The binder covers a patch of flavodoxin made largely of loops, where exposed aliphatic and aromatic side chains lie among backbone groups and charged residues. It is a helical minibinder of 94 residues that meets this surface mainly with its first and third helices.

Target sequence: MYKKVLIICRSVHHNNTLSIAKAIGEELNAEIIKPSEFNNKTISDYDLIGFGSGIYNGKHHQSILNLIDELKAQNHKHTFIFSTSTIPVEAMHKNLKKSLIAKEFQIVGEYYCKGFMNYSFTKHLGGFNKGRPNDKDLEKARDFAKKLMNNNM

Starting binder: SKYYSPRDQEILAELKADMAAKAEEQYRKKGKEGYRLLAEKVASLSPEDVAEFFLILEKEKDKAGGDKVNEDKFLEVVEKAIVEIDRAIEERRQ

The two are predicted to dock like this:
């Protein structure tokens, strides 16, 4: 069982990723903050940290990546990854995984689902994935969180 | 080098179908040739190449001005993206 859990979430459009963060955070009893609210001096207080955002040009939001780049090595602190996007596939987590591994995190899970996108070029096509994340996506996020709780030692 | 699980392959197939249908709908509504070209290109690509094409479109739209890009400029972006994905596919064959 994790004693103290932090979720760092950057959500820009439609609160897509924030709704997933809240569903996961409720199960984990997690504190949820934006990257801009992160205090590096308190990172040692948490035994599990989640990172999540939308996907922009095939990567998590740059504020998440920048935050991780500034960290010292975390000596196998447990972490999980989440995202919402138009193309919710594992490959979209590649850069964040590399950054976390470089900082000696232990990645214990990842979750991704469709998110409504009607900005950038997609607005010219009427948007993608309207209504997502939906209630089933949120329930799968809760199930993911429950698995994280069962996976800790 | 691009491994996709069976689940992720289904997601990419859904993206391809959705993109093609949306481009066809815009062509039907607007009558602009650029939407027909977009629909035709998406229909010809593998689902994996559609994902790459989507990312190229996003990148080229950002370079062209992001949110300030109007419909006509977007269709120019589409033509640039078509050239770019065709080149990437050709390079992989060589």
């Amino acid at each position: 069982m994790y004693k103290k859990v932090l979720i760092i979430c950057r959500s820009v459009h439609h609160n897509n990723t924030l709704s997933i963060a809240k569903a996961i955070g409720e199960e984990l009893n997690a504190e949820i903050i934006k990257p801009s609210e992160f205090n590096n001096k308190t990172i040692s207080d948490y035994d599990l940290i989640g990172f999540g955002s939308g996907i922009y040009n095939g990567k998590h939001h740059q504020s998440i990546l920048n935050l991780i780049d500034e960290l010292k090595a975390q000596n196998h602190k447990h972490t999980f990854i989440f995202s919402t996007s138009t193309i919710p596939v594992e490959a979209m987590h590649k850069n964040l995984k590399k950054s976390l591994i470089a900082k000696e995190f232990q990645i214990v899970g990842e979750y991704y689902c469709k998110g409504f996108m009607n900005y950038s070029f997609t607005k010219h096509l009427g948007g993608f994935n309207k209504g997502r994340p939906n209630d089933k996506d949120l329930e799968k996020a809760r199930d993911f969180a429950k698995k994280l709780m069962n996976n800790n030692m | 080098s691009k491994y996709y699980s069976p689940r992720d392959q289904e997601i990419l197939a859904e993206l391809k179908a959705d993109m093609a249908a949306k481009a066809e709908e815009q062509y039907r509504k607007k009558g602009k040739e650029g939407y027909r070209l977009l629909a035709e290109k998406v229909a010809s690509l593998s689902p994996e190449d559609v994902a790459e094409f989507f990312l190229i479109l996003e990148k080229e739209k950002d370079k062209a001005g992001g949110d300030k890009v109007n419909e006509d400029k977007f269709l120019e972006v589409v033509e640039k993206a078509i050239v770019e994905i065709d080149r990437a596919i050709e390079e992989r064959r060589q």

Every structure here is modelled, and every effect on binding is calculated rather than measured. Each round mutates the reference, meaning the best design so far, and only mutations that improve on it are carried forward. Mutated residues always belong to the binder.

## Round 1: Glu58→Lys

Glu58, in helix 3, lies against target Asn57 and Phe121 and hydrogen-bonds to the Asn57 backbone. Following Glu58→Lys, the target is predicted to be bound far less well than by the reference.

Lysine reaches target Met117 and Phe121 but leaves Asn57, which also loses its hydrogen bond to binder Asp62. Reversing the charge probably undoes a polar attachment between helix 3 and this target loop.

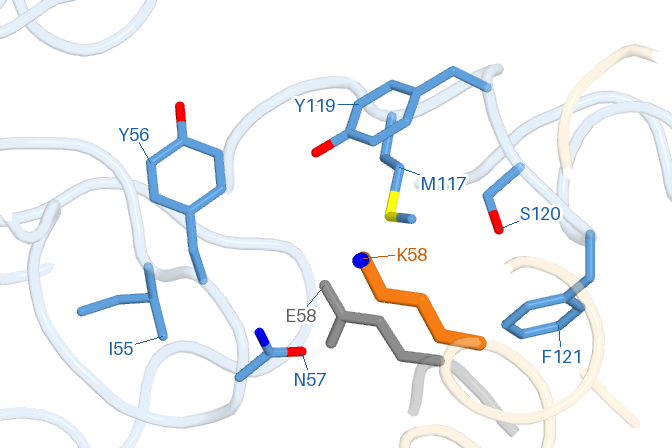
Glu58→Lys, with the old side chain in gray, the new in orange, and target residues including Asn57, Met117 and Phe121 in blue. Throughout, dashed lines are the polar contacts of just the one model drawn; the text goes by what most predictions agree on, which may be fewer bonds.

## Round 2: Asp18→Glu

Asp18, in helix 1, rests against target Phe128. When Asp18→Glu is introduced into the reference, predicted binding holds steady.

The longer side chain keeps that contact and hydrogen-bonds to the backbone of target Asn129, while binder Lys22 bonds to that of target Gly127. Such bonds may do little more than replace bonds to water.

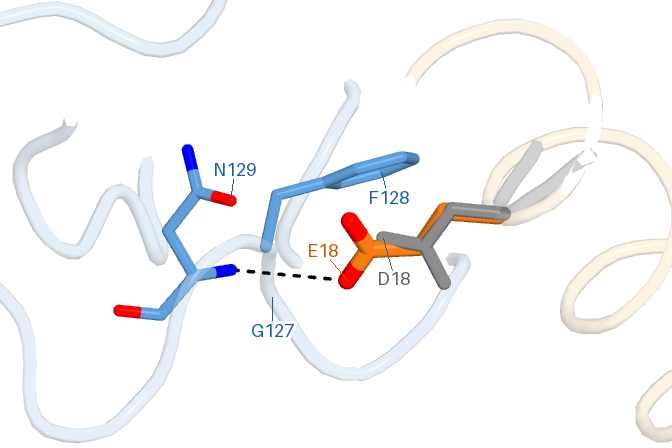
Asp18→Glu beside target Gly127, Phe128 and Asn129.

## Round 3: Leu38→Phe

Leu38, in helix 2, touches target Leu125. Under Leu38→Phe, the computed affinity does not move appreciably.

The ring meets the same leucine and finds no further partner, suggesting that the smaller side chain already supplies the nonpolar surface this spot can use.

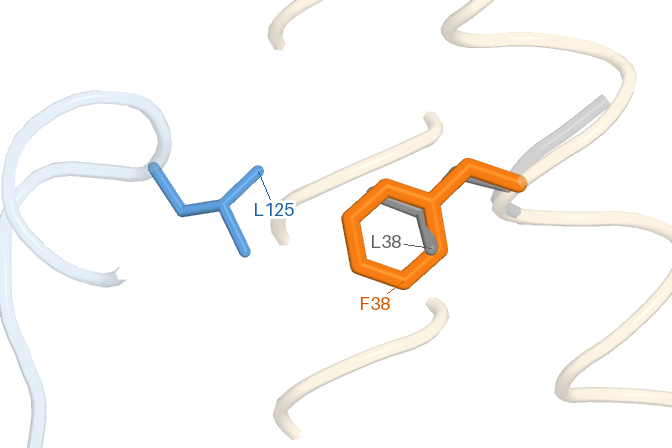
Leu38→Phe beside target Leu125.

## Round 4: Ala23→Ile + Lys59→Ala

Ala23 in helix 1 only grazes target Leu125, and Lys59 in helix 3 scarcely reaches target Asn57. In silico, the double variant's affinity is on par with the reference.

Ile23 settles against Leu125, while Ala59 stays marginal. However, binder Leu38 loses Leu125 and binder Leu15 loses target Phe128, so nonpolar contact seems to be redistributed without net gain.

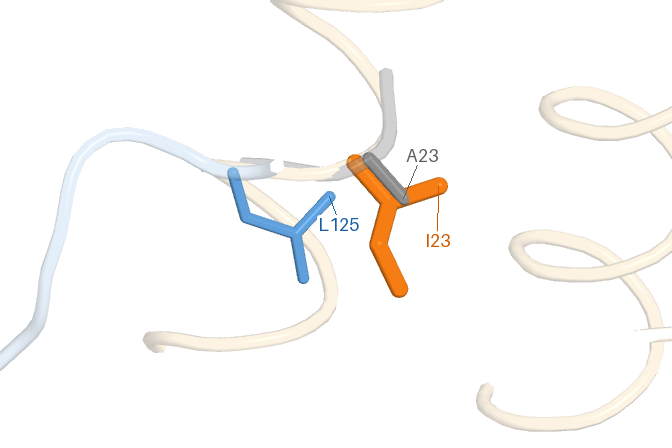
Ala23→Ile beside target Leu125.

## Round 5: Asp67→Glu

Asp67, in the loop after helix 3, hydrogen-bonds through its backbone to target Lys123. Following Asp67→Glu, the target is expected to be bound about as well as by the reference.

Glutamate keeps that bond, adding a salt bridge to Lys123 and a hydrogen bond to the backbone of target Ser120. The cost of ordering and desolvating flexible charged groups may cancel the benefit.

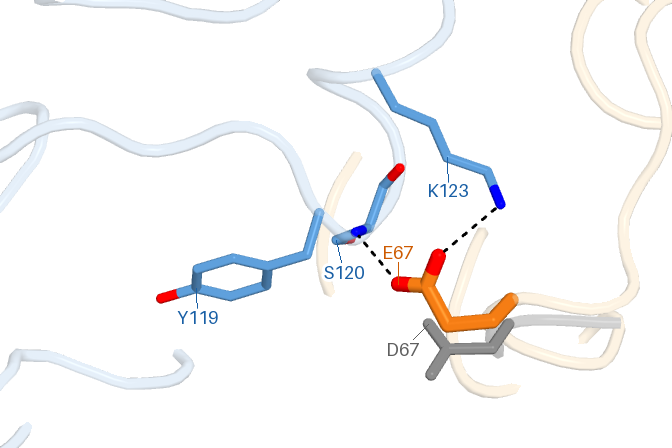
Asp67→Glu with target Tyr119, Ser120 and Lys123.

## Round 6: Leu15→Val

Leu15, in helix 1, contacts target Ile87 and Phe128. When Leu15→Val is introduced, modelled binding stays essentially level.

Valine retains Ile87 but falls short of Phe128, and the backbone bond from binder Val69 to target His124 disappears. The shorter side chain may be tolerated because binder Met19 and Lys22 still cover Phe128.

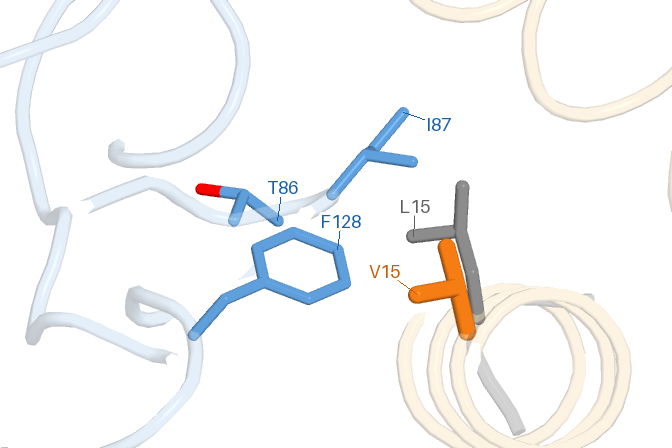
Leu15→Val with target Thr86, Ile87 and Phe128.

## Round 7: Glu14→Gln

Glu14, in helix 1, forms a salt bridge with target Lys114. Under Glu14→Gln, the predicted affinity remains about where it was.

The neutral amide hydrogen-bonds to the same lysine. A polar partner appears sufficient here, with or without a formal charge.

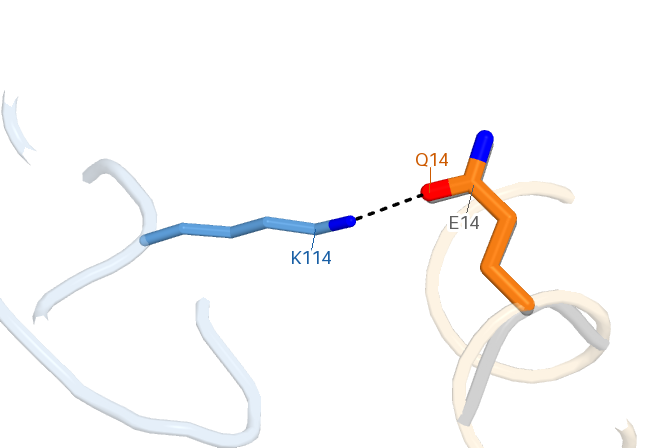
Glu14→Gln beside target Lys114.

## Round 8: Lys59→Arg

Lys59 sits at the fringe of the interface, just brushing target Asn57. In silico, the Lys59→Arg variant's affinity roughly matches that of the reference.

Arginine is equally peripheral, and no other contact changes. Together with the alanine of round 4, this suggests that the side chain at position 59 matters little.

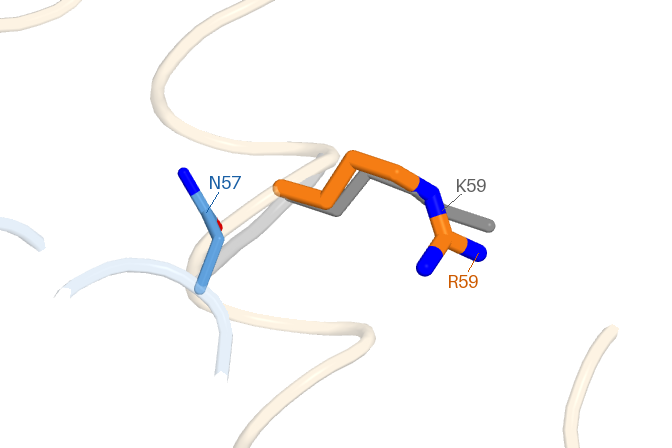
Lys59→Arg near target Asn57.

## Round 9: Asp8→Ala + Asp62→Asn

Asp8, in helix 1, touches target Val89 and hydrogen-bonds to target Tyr112 and the backbone of Glu90, despite lying near that glutamate's negative charge. Asp62, in helix 3, bonds to target Asn57. Following both mutations, the target is predicted to be bound less well than by the reference.

Ala8 keeps only Val89, whereas Asn62 preserves its bond. Binder Val69 also loses its backbone bond to target His124. The missing Asp8 hydrogen bonds are the likeliest cause, apparently outweighing any relief of repulsion, although neither mutation is tested alone.

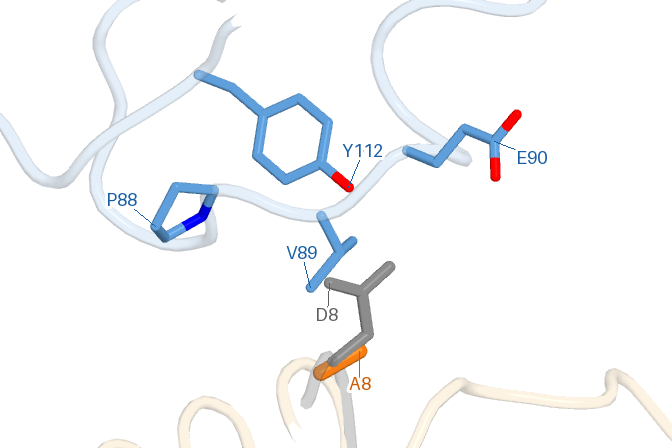
Asp8→Ala with target Pro88, Val89, Glu90 and Tyr112.

## Round 10: Arg7→His + Leu57→Phe

Arg7, in helix 1, has no persistent partner on the target, while Leu57, in helix 3, leans on target Phe121. When both mutations enter the reference, computed binding declines.

His7 remains unengaged and Phe57 still meets Phe121. Yet binder Glu58 loses both Phe121 and its bond to the target Asn57 backbone, and binder Lys61 loses its bond to target Ser120. The larger ring may displace its neighbors, though an effect of His7 cannot be excluded.

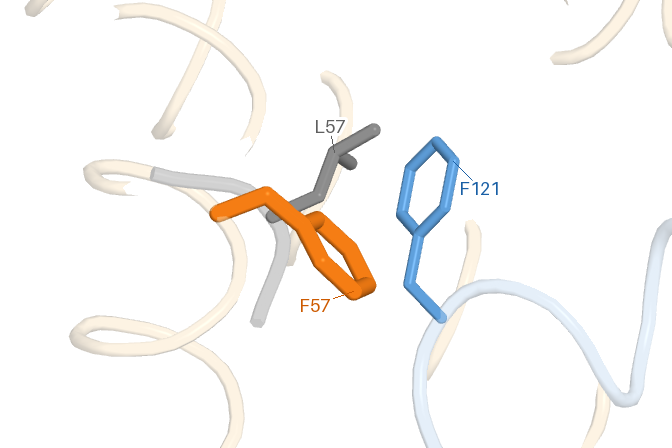
Leu57→Phe beside target Phe121.

## Round 11: Tyr35→Arg + Glu58→Val

Tyr35, in helix 2, covers target Leu125, and Glu58 spans target Asn57 and Phe121. Under these mutations, the modelled affinity moves downward.

Arg35 trades Leu125 for a hydrogen bond to the backbone of target His124. Val58 keeps Phe121 alone, and binder Asp62 again lets go of Asn57. This resembles round 1, but the loss of aromatic cover over Leu125 may also contribute.

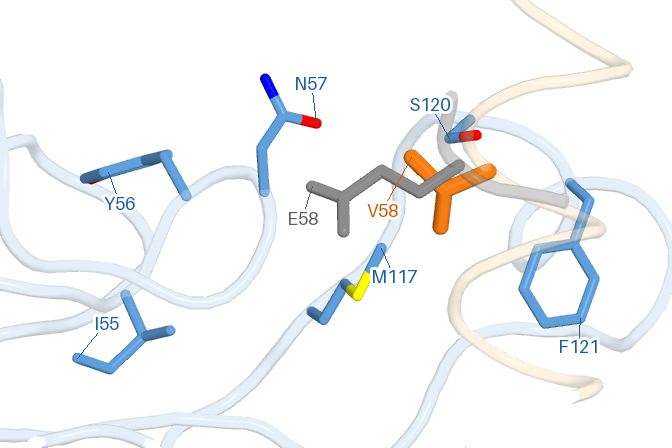
Glu58→Val with target residues including Tyr56, Asn57 and Phe121.

## Round 12: Phe54→Leu + Glu58→Phe

Phe54, in helix 3, nestles among target Thr86, Ile87, Phe121 and Thr122, a turn away from Glu58 and its bond to target Asn57. In silico, the double variant's affinity falls below that of the reference.

Leu54 reaches only Ile87 and Phe121. Phe58 lies against target Ser120 and Phe121, but its ring cannot replace the hydrogen bond. Either change could be responsible, and hydrophobicity alone seems a poor substitute for the original fit.

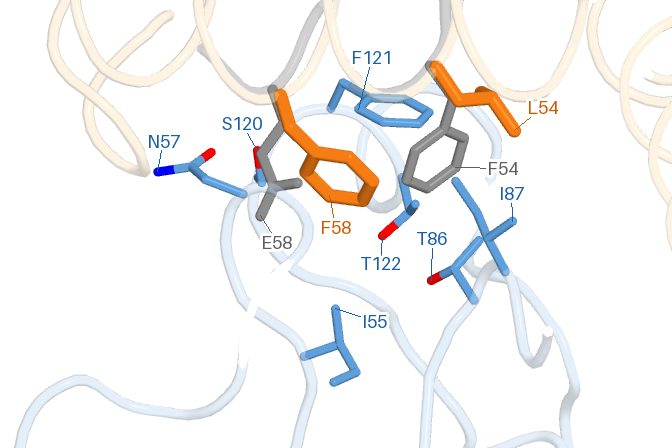
Phe54→Leu + Glu58→Phe with target residues including Asn57, Ile87, Ser120 and Phe121.

## Round 13: Phe54→Glu + Glu58→Asp

In the reference, Phe54 bridges the target segments bearing Ile87 and Phe121, while Glu58 reaches the target Asn57 backbone. Following Phe54→Glu + Glu58→Asp, the target is expected to be bound much more weakly.

Glu54 puts a carboxylate against Ile87 and Phe121, probably at a high cost in desolvation. Asp58 bonds to target Ser120 instead of Asn57, hinting that length matters as well as charge. Binder Asp8 also loses its bond to target Tyr112. The share due to each mutation is unknown.

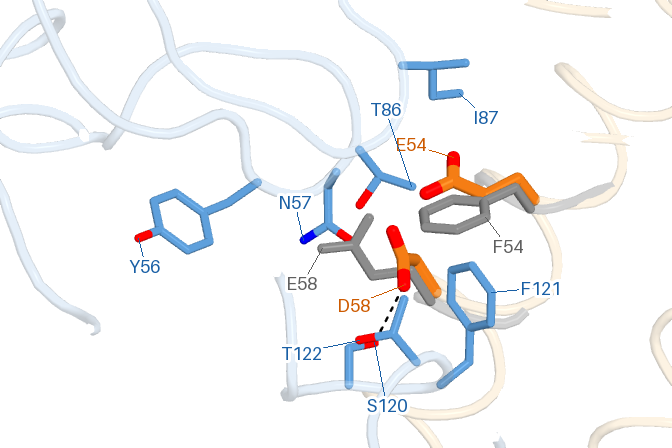
Phe54→Glu + Glu58→Asp with target residues including Asn57, Ile87, Ser120 and Phe121.

## Round 14: Lys61→Ala

Lys61, in helix 3, lies along target Ser120 and Phe121, bonds to the Ser120 backbone, and sits near target Lys123. When Lys61→Ala is introduced, predicted binding improves, and the variant becomes the reference.

Alanine retains Phe121, while binder Asp62 gains a hydrogen bond to Ser120 and binder Phe54 reaches target Phe128. Removing repulsion between the lysines, and perhaps some crowding, seems to be worth more than the lost bond.

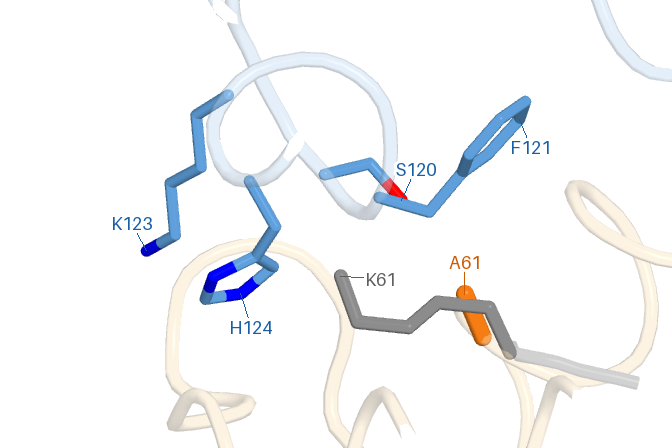
Lys61→Ala with target Ser120, Phe121, Lys123 and His124.

## Round 15: Gly66→Tyr + Asp67→Val

In the new reference, loop residue Gly66 skims target Ser120, while Asp67 bonds to the Ser120 backbone and, through its own backbone, to target Lys123. Under this pair of mutations, the computed affinity hardly moves.

Tyr66 finds no lasting partner. Val67 touches target Phe121 and makes a backbone bond to target His124, while binder Asp62 loses Ser120. The loop apparently exchanges its contacts for others of similar value.

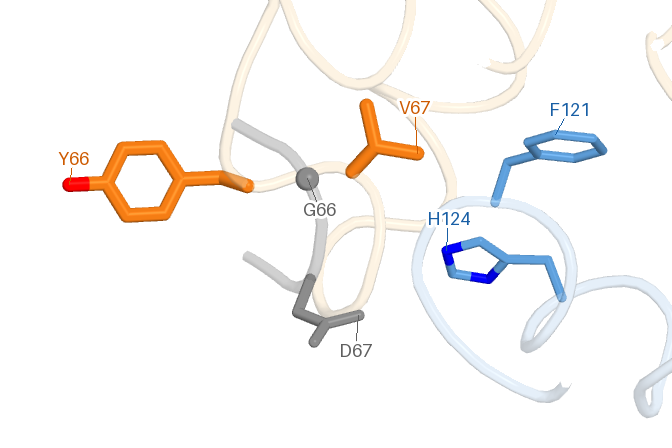
Gly66→Tyr + Asp67→Val with target Phe121 and His124, the old binder superimposed on the new pose.

## Round 16: Leu15→Phe + Leu57→Ile

Leu15 contacts target Ile87 and Phe128, and Leu57 adjoins target Phe121. In silico, the double variant's affinity improves over the reference, so both mutations are carried forward alongside Ala61.

Phe15 keeps the leucine's partners and extends to target Thr86, while Ile57 stays on Phe121. Binder Leu55 now meets target Gly58 and binder Asp67 forms a salt bridge with target Lys123, although Asp62 loses its bond to target Ser120. Fuller packing by the ring is a plausible explanation, but so is a reseating of helix 3 around the isoleucine.

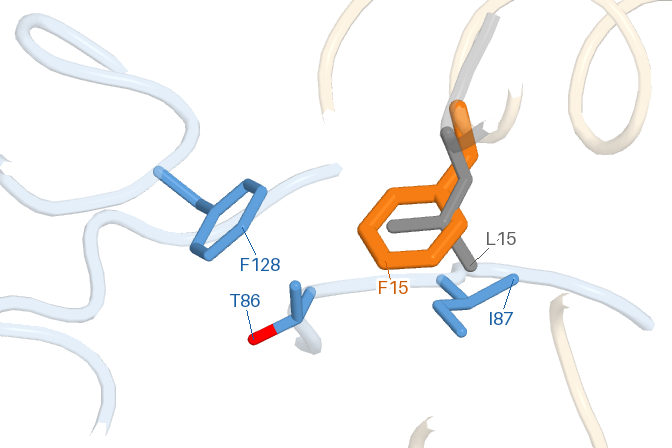
Leu15→Phe with target Thr86, Ile87 and Phe128.

## Round 17: Leu38→Met

Leu38 still rests on target Leu125. Following Leu38→Met, the target is predicted to be bound about as well as by the reference.

Methionine keeps this contact, as phenylalanine does in round 3, so the position appears to accept varied nonpolar shapes. The newly gained contacts of binder Leu55 and Asp67 vanish without evident cost, suggesting that neither is essential.

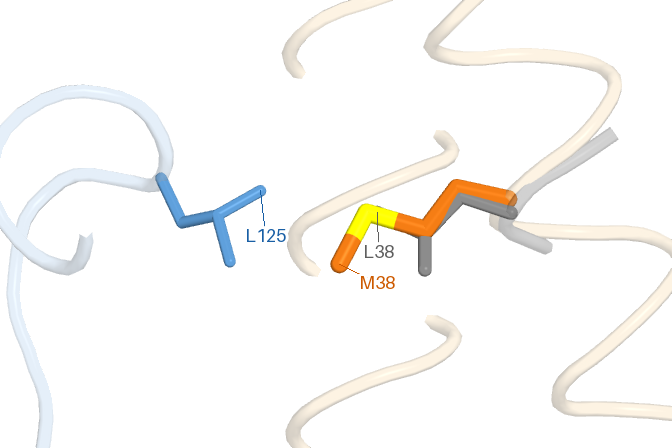
Leu38→Met beside target Leu125.

## Round 18: Gln26→Met + Val69→Trp

Gln26, in helix 1, touches target Leu125, and loop residue Val69 bonds through its backbone to target His124. When both mutations are introduced, modelled binding holds steady.

Met26 stays on Leu125. Trp69 lies against target Phe121 and His124 and hydrogen-bonds to the latter, but binder Asp67 loses its polar links to target Ser120 and Lys123. The gains and losses probably offset each other.

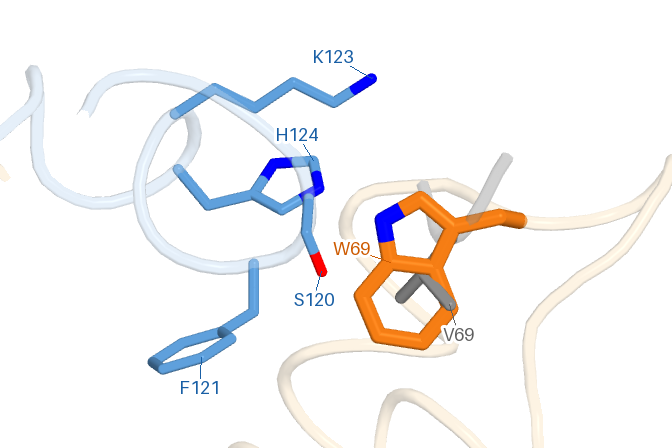
Val69→Trp with target Ser120, Phe121, Lys123 and His124.

## What the target wants

The best design is that of round 16, carrying Leu15→Phe + Leu57→Ile + Lys61→Ala. It is predicted to bind better than the starting binder, and its interface is modelled with confidence.

Final binder: SKYYSPRDQEILAEFKADMAAKAEEQYRKKGKEGYRLLAEKVASLSPEDVAEFFLIIEKEADKAGGDKVNEDKFLEVVEKAIVEIDRAIEERRQ

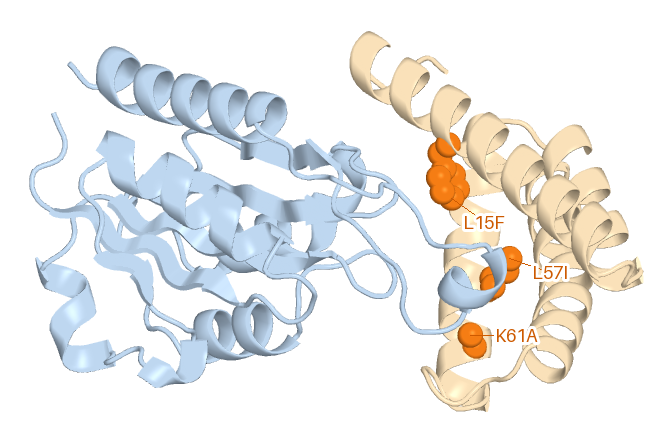
The final complex, with the target in pale blue, the binder in pale orange, and side chains that differ from the start as orange spheres.

The predictions favor a nonpolar center over target Ile87, Phe121 and Phe128. The best arrangement found has phenylalanines at binder positions 15 and 54, an aliphatic residue at 57, and a small, uncharged one at 61. Of these, only position 61 has its preference established by a single mutation.

Around this center, the predictions favor polar side chains that reach the target backbone: glutamate at binder position 58 for target Asn57 and, less certainly, aspartate at 8 for target Glu90. Binder positions 14, 18, 38 and 59 and the loop after helix 3 tolerate the substitutions tried, and extra contacts there bring no computed gain.

The changes to avoid are replacing Glu58 and placing a lysine at 61, near target Lys123. Paired mutations also argue against a smaller or charged side chain at 54 and a bulky ring at 57.